How can a nanobody hold on to a mostly nonpolar patch of helix and loop, where aromatic and aliphatic side chains lie beside a few polar groups? Burying such a surface releases water, but the shapes must match, and buried polar atoms need partners. That is the problem posed by this site on a 4,5-dioxygenase.

Target sequence: MQRIKGYHAHVYFDASTIDQARVLCEEASRLFPLKMGRVHERPVGPHPDWSCQLSFDPQYIGVVLPWLALYRKGLVIFLHPNTGDELADHTDHAIWMGAMRPLDLSVF

Starting nanobody: QLQLVETGGGLVKPGGSLRLSCVVSGFTFSTAFLAWVRQAPGKELEWVSSIFVPLDITYYEDSVKGRFTISTDNAKNTLYLQMSSLKPEDTAVYYCARAKKALLKDIGKFDHWGQGTQVTVSS

Folding the sequences together gives this model.
């Protein structure tokens, strides 16, 4: 049986929305025990857009997920568990807020 | 100056009810993580209930679930604990506490505490 070891939430943005995304990620980091990653100003890994990763333990999904849903204000968010199965985590287990974006799955 | 002041404790018979209040000042109530924690005579601190005020998300220790209700009045900067069906084992000093982050029930991470209010459940 797979266990969820953590969650990643990727906040997507572009040059016109980077300031909004940075503010959202910094506020989340202030409110929740999570790790805010680098604010990437280019596509990295499987992500088609610029992005910033938020990482948090499974026990916080119940407050982080609804907070992001209410405060993202149009930003696309890609949220997934970390189960050890990276491909499934980015496909079958994926949660999209706002829109779905085409991931580059070849990196898995 | 950050302050939390509990009131509403007292002596009550088993099966009775009490409502505890905690008036908060010195920080932004609407973004707070607040909790009730209790200490029975001779025992360690025990987390009772928490509320994440921005989303009104509540959590309860198993032994109080269904009997206690945590709530807020944001206009009055006041946290409440409505206690019903009280039992002798609920006898304790009850504290309200604040955490900087949404830590749910990790008592070691609460950074501000009230003075406590005594609840005694006895015949």
């Amino acid at each position: 049986m797979q266990r969820i070891k953590g969650y990643h939430a990727h906040v997507y943005f572009d040059a016109s929305t980077i300031d909004q995304a940075r503010v959202l990620c910094e506020e989340a980091s202030r409110l929740f025990p999570l790790k805010m990653g680098r604010v990437h100003e280019r596509p990295v890994g499987p992500h088609p857009d610029w992005s910033c990763q938020l990482s948090f333990d499974p026990q916080y999904i119940g407050v982080v997920l609804p907070w992001l849903a209410l405060y993202r204000k149009g930003l696309v968010i890609f949220l997934h568990p970390n189960t050890g199965d990276e491909l499934a985590d980015h496909t079958d287990h994926a949660i999209w807020m706002g829109a779905m974006r085409p991931l580059d799955l070849s990196v898995f | 100056q950050l302050q939390l002041v509990e009131t509403g404790g007292g002596l009550v018979k088993p099966g009775g009810s009490l409502r505890l209040s905690c008036v908060v000042s010195g920080f932004t109530f609407s973004t707070a993580f607040l909790a009730w924690v209790r200490q029975a005579p001779g025992k360690e601190l025990e987390w009772v209930s928490s509320i994440f005020v921005p989303l009104d998300i509540t959590y309860y220790e198993d032994s109080v679930k269904g009997r206690f209700t945590i709530s807020t009045d944001n206009a009055k900067n006041t946290l409440y604990l409505q206690m019903s069906s009280l039992k002798p084992e609920d006898t304790a000093v009850y504290y309200c506490a604040r955490a900087k982050k949404a830590l749910l029930k990790d008592i070691g991470k609460f950074d501000h505490w009230g003075q406590g209010t005594q609840v005694t459940v006895s015949s």

All structures and binding changes here are computed predictions, not laboratory measurements. Residues are numbered sequentially along each chain, not by an antibody scheme. Each step modifies the reference, the best design so far, and is compared with it.

Step 1. Binder Lys101, in CDR3, hydrogen-bonds to the backbone of target Ser29 and lies against Arg30, Leu31, Phe32 and Pro33. How does p.Lys101Ile affect the predicted favourability of binding?

Prediction: It goes down sharply, and the binder can no longer be placed with confidence. Short, branched isoleucine probably cannot replace lysine's reach and polar tip.

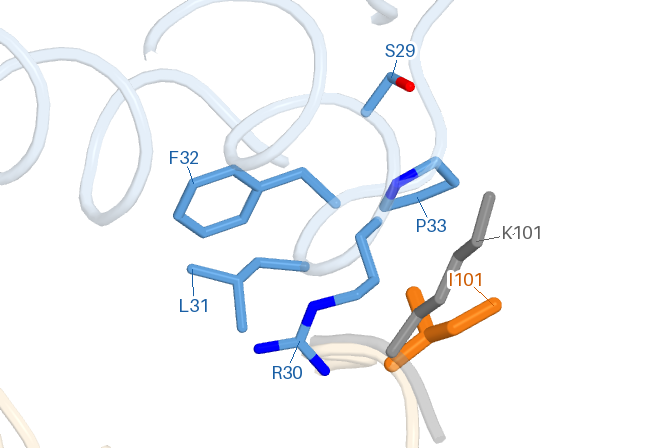
Binder p.Lys101Ile, with the old side chain in gray, the new one in orange and target Ser29 to Pro33 in blue. The close-ups each come from a single predicted structure, whose polar contacts are dashed; the description keeps to bonds found in a majority of the models.

Step 2. Binder Phe52, in CDR2, rests on target Phe32 and Val63. Would p.Phe52Tyr strengthen the modelled grip?

Prediction: No, it weakens the grip, and no reliable arrangement of the complex emerges. The added hydroxyl may be costly to bury among nonpolar neighbours.

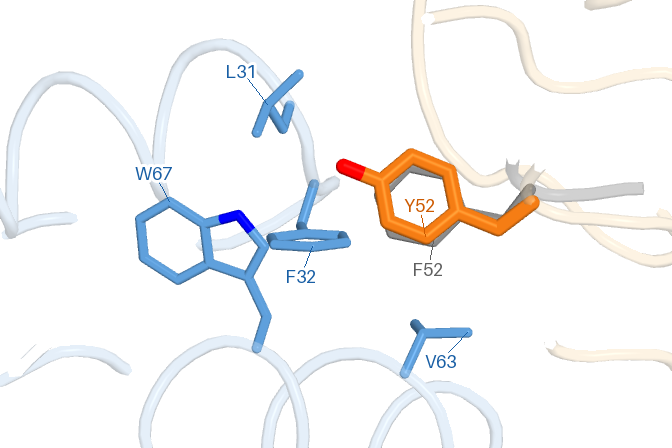
Binder p.Phe52Tyr with target Leu31, Phe32, Val63 and Trp67.

Step 3. Binder Leu103, in CDR3, contacts Pro33 in a target loop. Judge the p.Leu103Phe variant: does predicted binding drop?

Prediction: No, it climbs steeply, and this variant becomes the reference. Phe103 meets the same proline. Aromatic rings often sit well on proline rings, although the unchanged contact leaves the size of the gain unexplained.

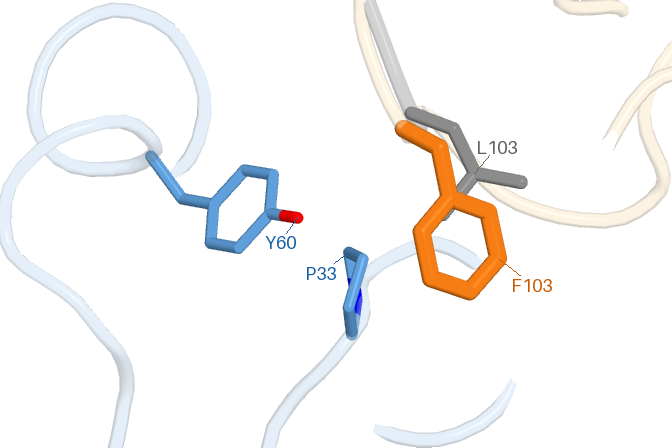
Binder p.Leu103Phe with target Pro33 and Tyr60.

Step 4. Binder Leu104, in CDR3, lies against target Gln59 and Tyr60. What does p.Leu104Phe do to the computed favourability of binding?

Prediction: It goes down. Phe104 keeps the contact with Tyr60 but loses Gln59, suggesting that a flat ring fits this stretch of helix less well than an aliphatic chain.

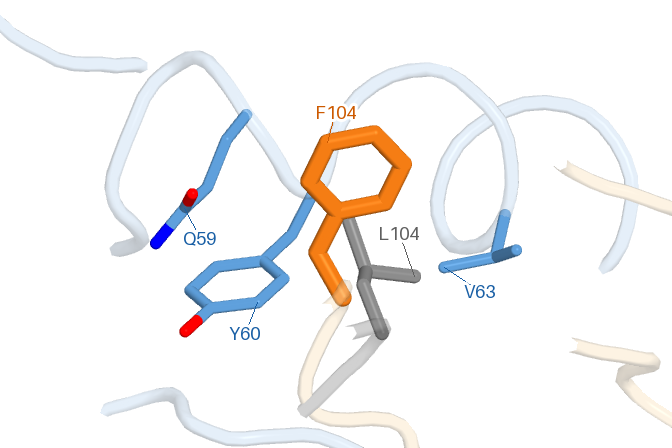
Binder p.Leu104Phe with target Gln59, Tyr60 and Val63.

Step 5. The binder's Tyr59, in CDR2, leans on target Val63. Would p.Tyr59Gln tighten the predicted hold?

Prediction: No, it loosens it. The new glutamine makes no lasting contact with the target, perhaps because a flexible polar chain offers valine little nonpolar surface.

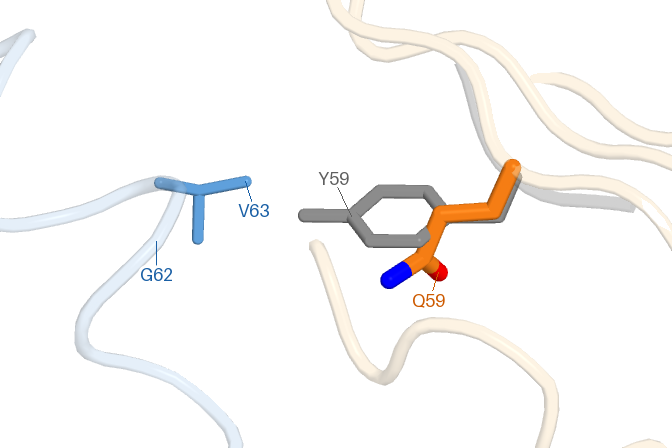
Binder p.Tyr59Gln with target Gly62 and Val63.

Step 6. Binder Lys101 still spans target Arg30 to Pro33 and bonds to the Ser29 backbone. Judge p.Lys101Tyr: does modelled binding drop?

Prediction: Yes, it drops a long way, leaving no trustworthy model of the complex. Tyrosine can donate a hydrogen bond, but its rigid ring probably cannot follow lysine's path.

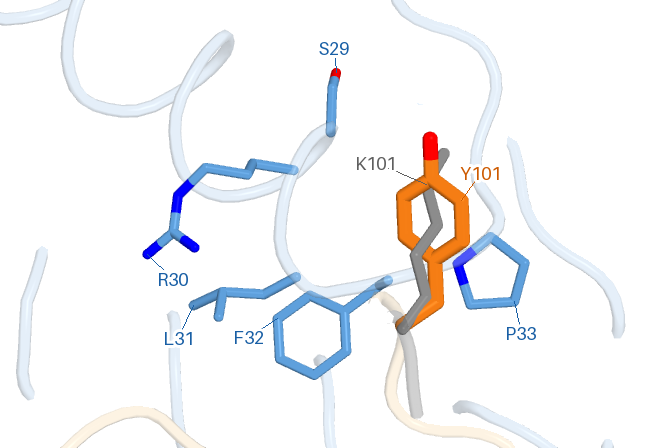
Binder p.Lys101Tyr with target Ser29 to Pro33.

Step 7. The same binder lysine, lying along target Ser29 to Pro33, is replaced in p.Lys101Phe. How is the predicted favourability of binding affected?

Prediction: It falls sharply, and the binder's placement is again uncertain. Nonpolar bulk appears to be a poor substitute for a slender, charged chain at this helix end, where backbone carbonyls tend to be exposed.

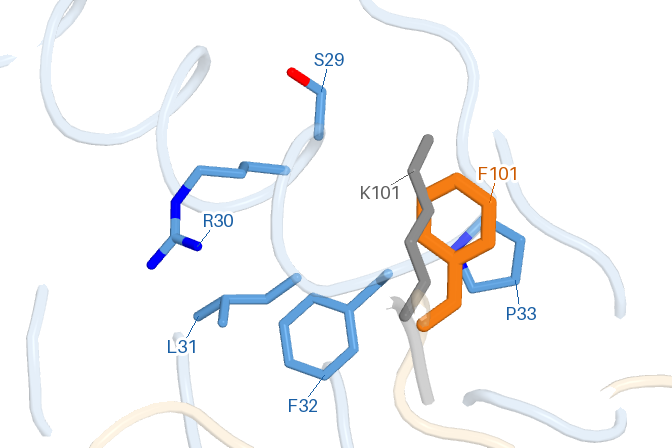
Binder p.Lys101Phe with target Ser29 to Pro33.

Step 8. Binder Ile57, in CDR2, sits against target Val63. Would p.Ile57Phe strengthen the computed grip?

Prediction: No, it weakens it. Phe57 meets target Pro66 instead, while binder Phe52, Tyr59 and Leu104 lose contacts with target Trp67, Val63 and Gln59, respectively. The larger ring may nudge the whole binder out of position.

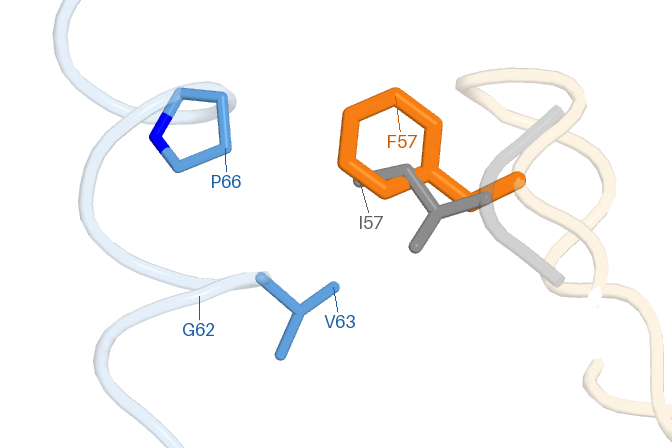
Binder p.Ile57Phe with target Gly62, Val63 and Pro66.

Step 9. In CDR3, binder Ala102 shares a backbone-to-backbone hydrogen bond with target Leu31 and touches Phe32, while binder Leu104 contacts target Gln59 and Tyr60. Judge p.Ala102Val/p.Leu104Ile: does predicted binding drop?

Prediction: No, it climbs, and both substitutions enter the reference. Val102 keeps alanine's contacts, and Ile104 rests on Tyr60 alone. Binder Tyr59 and Lys101 lose their packing against target Val63 and Pro33, respectively. Valine may fill nonpolar space better, but the contacts do not explain the gain, and neither substitution can be credited separately.

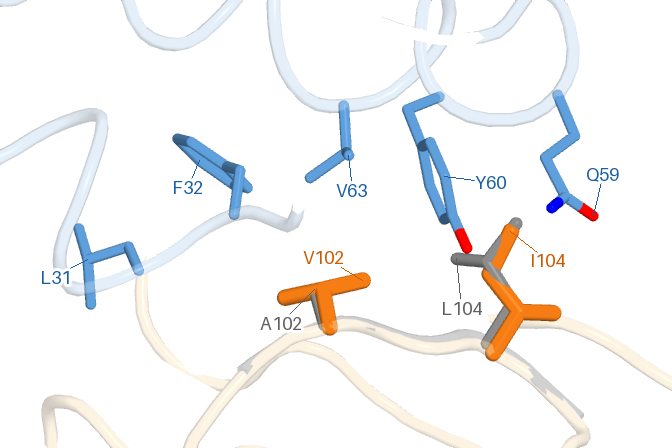
Binder p.Ala102Val/p.Leu104Ile with target Leu31, Phe32, Gln59, Tyr60 and Val63.

Step 10. Binder Pro54, in CDR2, has no consistent contact with the target. How does p.Pro54Leu affect the modelled favourability of binding?

Prediction: It goes up, making this the reference. Leu54 reaches target Tyr71, plausibly burying more of its ring. Binder Lys101 regains target Pro33 and binder Val102 picks up target Val63, although binder Phe52 parts from target Trp67.

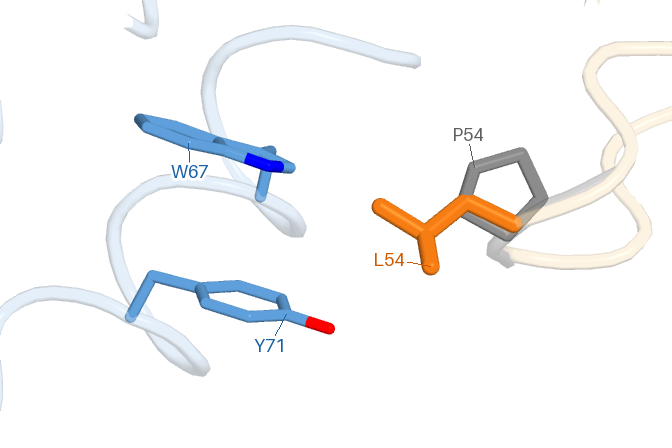
Binder p.Pro54Leu with target Trp67 and Tyr71.

Step 11. Binder Thr31, in CDR1, only grazes target Arg30 and Leu31. Would p.Thr31Glu strengthen the predicted grip?

Prediction: No, binding stays roughly where it was, and the reference keeps threonine. Glu31 forms a salt bridge with target Arg30 but also approaches target Glu27, so attraction and repulsion may cancel.

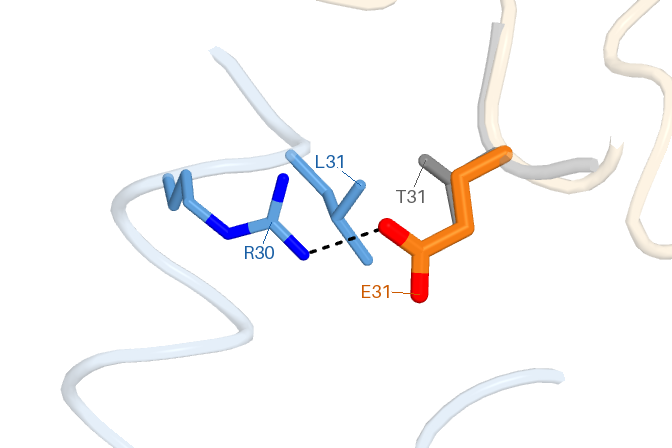
Binder p.Thr31Glu with target Arg30 and Leu31.

Step 12. Binder Phe103 lies on target Pro33. Judge p.Phe103Val: does computed binding drop?

Prediction: No, it holds steady, and the reference retains phenylalanine. Val103 scarcely reaches the proline, so ring packing alone is unlikely to explain phenylalanine's earlier advantage over leucine. The contacts leave this position's preferences unresolved.

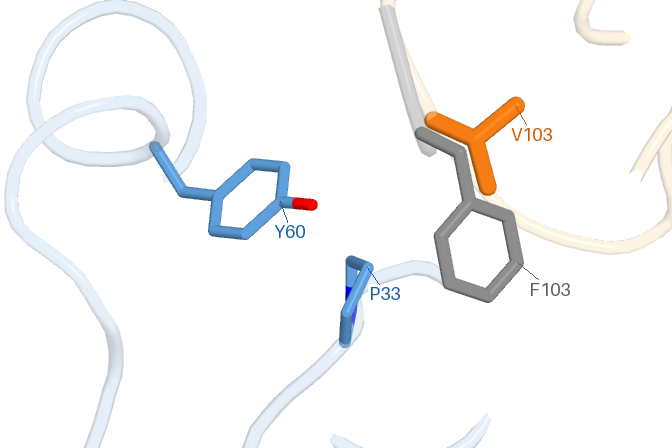
Binder p.Phe103Val with target Pro33 and Tyr60.

Step 13. Binder Leu54 rests against target Tyr71. What happens to the predicted favourability of binding with p.Leu54Ile?

Prediction: It goes down. Ile54 merely brushes Tyr71, though binder Phe52 recovers its contact with target Trp67. Branching closer to the backbone probably puts less of the side chain within reach of the tyrosine.

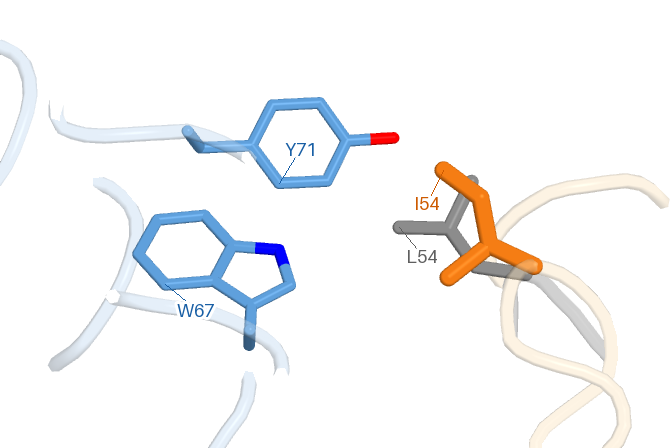
Binder p.Leu54Ile with target Trp67 and Tyr71.

Step 14. Binder Thr31 skims target Arg30 and Leu31, while binder Lys101 bonds to the target's Ser29 backbone and lines Arg30 to Pro33. Would p.Thr31Gln/p.Lys101Trp tighten the modelled hold?

Prediction: No, it weakens it greatly. Yet Gln31 hydrogen-bonds to target Arg30, and Trp101 bonds to the backbone of target Ser29 and Arg30 while touching Leu31 to Pro33. Binder Tyr59 also regains target Val63. These contacts do not explain the loss. Earlier steps cast suspicion on removing the lysine, but this pair does not isolate it.

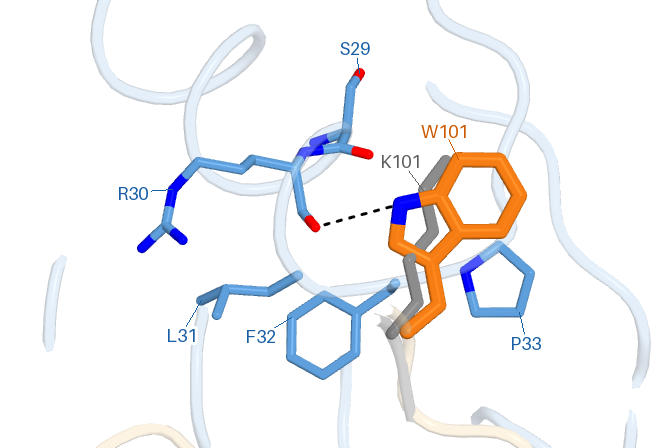
Binder p.Lys101Trp with target Ser29 to Pro33.

Step 15. In the reference, binder Leu54 still meets target Tyr71. Judge p.Leu54Phe: does predicted binding drop?

Prediction: Yes, it drops steeply. Phe54 also lies against Tyr71, so a missing partner is not the explanation. The ring may be too large or rigid to settle as leucine does.

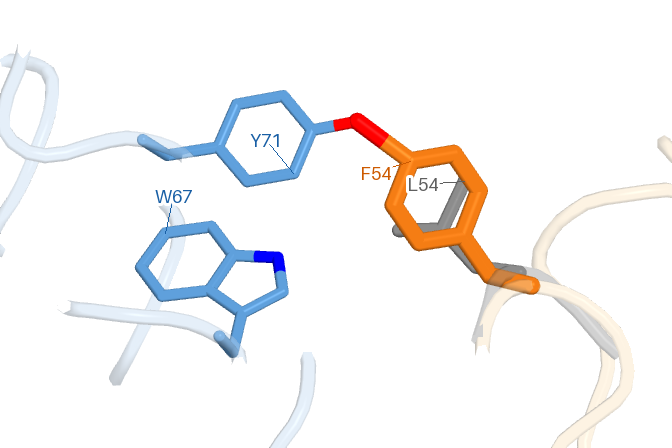
Binder p.Leu54Phe with target Trp67 and Tyr71.

Step 16. Binder Leu54 contacts target Tyr71, and binder Tyr59 now only brushes target Val63. How does p.Leu54Asn/p.Tyr59Leu affect the computed favourability of binding?

Prediction: It falls sharply. Asn54 stays against target Tyr71 and hydrogen-bonds to it and to Trp67, while Leu59 finds no stable partner. Binder Phe52 trades target Val63 for Trp67, and binder Ile104 loses a contact it has with target Gln59 in the reference. The new bonds may not repay the cost of stripping water from an amide, though either substitution could be responsible.

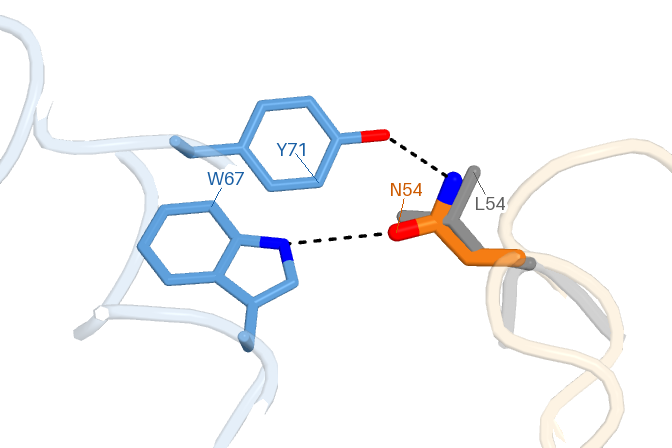
Binder p.Leu54Asn with target Trp67 and Tyr71.

Step 17. Binder Leu55, in CDR2, covers target Pro66 and Trp67, while binder Tyr59 lightly touches target Val63. Would p.Leu55Asp/p.Tyr59Phe strengthen the predicted grip?

Prediction: No, it weakens it severely. Asp55 only skims target Trp67, Leu70 and Tyr71. Phe59 settles on target Val63, which binder Phe52 loses. A charge on this nonpolar surface is a likely liability, although the two effects cannot be separated.

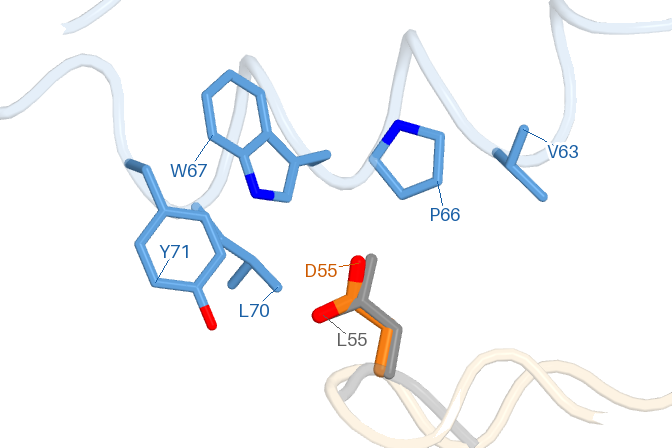
Binder p.Leu55Asp with target Val63, Pro66, Trp67, Leu70 and Tyr71.

Step 18. Binder Val102 bonds backbone to backbone with target Leu31 and contacts Phe32 and Val63, while binder Ile104 meets target Gln59 and Tyr60. Judge p.Val102Trp/p.Ile104Tyr: does modelled binding drop?

Prediction: Yes, by a wide margin. Trp102 keeps valine's contacts, but Tyr104 retains only Gln59. Binder Phe33 gains target Leu31, while binder Lys101 loses target Phe32 and Pro33. Together, the two large rings may crowd CDR3 and displace the lysine.

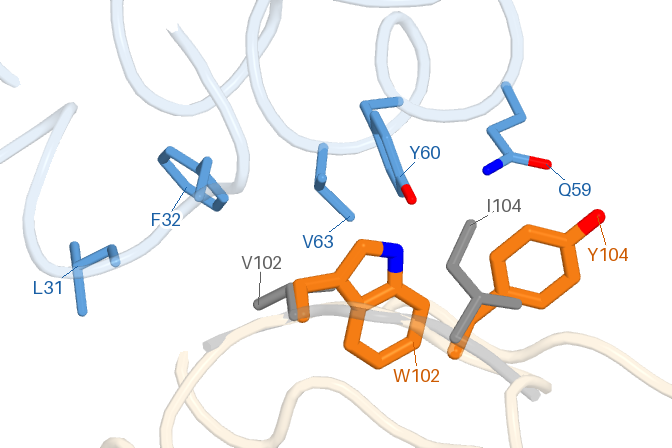
Binder p.Val102Trp/p.Ile104Tyr with target Leu31, Phe32, Gln59, Tyr60 and Val63.

The best design overall is the reference from step 10, carrying p.Pro54Leu/p.Ala102Val/p.Leu103Phe/p.Leu104Ile. It is predicted to bind far better than the starting nanobody, and its interface is modelled with confidence.

Final sequence: QLQLVETGGGLVKPGGSLRLSCVVSGFTFSTAFLAWVRQAPGKELEWVSSIFVLLDITYYEDSVKGRFTISTDNAKNTLYLQMSSLKPEDTAVYYCARAKKVFIKDIGKFDHWGQGTQVTVSS

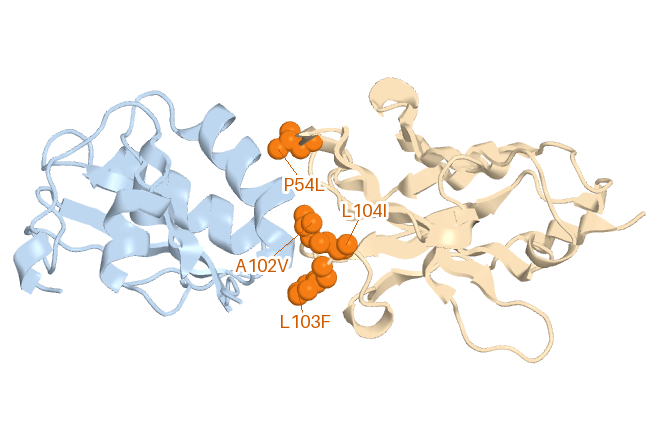
The whole final complex, with the target in pale blue, the binder in pale orange and side chains that differ from the start as orange spheres.

Against this target, the predictions favour a largely nonpolar interface built from CDR2 and CDR3, with hydrogen bonds to the target backbone. In CDR3, they favour Lys101 along target Ser29 to Pro33, with modest aliphatic residues nearby: Val102 against target Leu31, Phe32 and Val63, and Ile104 against target Gln59 and Tyr60, the two being supported only as a pair. At binder position 103, beside target Pro33, phenylalanine does much better than leucine, and valine does about as well as phenylalanine.

In CDR2, they favour Phe52 on target Phe32 and Val63, Leu54 on target Tyr71, Leu55 on target Pro66 and Trp67, and Ile57 on target Val63. Tyrosine is preferred to glutamine at binder position 59, though its final contact is marginal.

The predictions argue against replacing binder Lys101 with a branched or aromatic residue, against rings at binder positions 54, 57 and 104, and, more tentatively, against polar groups at 52, 54 and 55. Extra hydrogen bonds or a salt bridge do not guarantee better predicted binding here, where side-chain size and shape appear to matter more.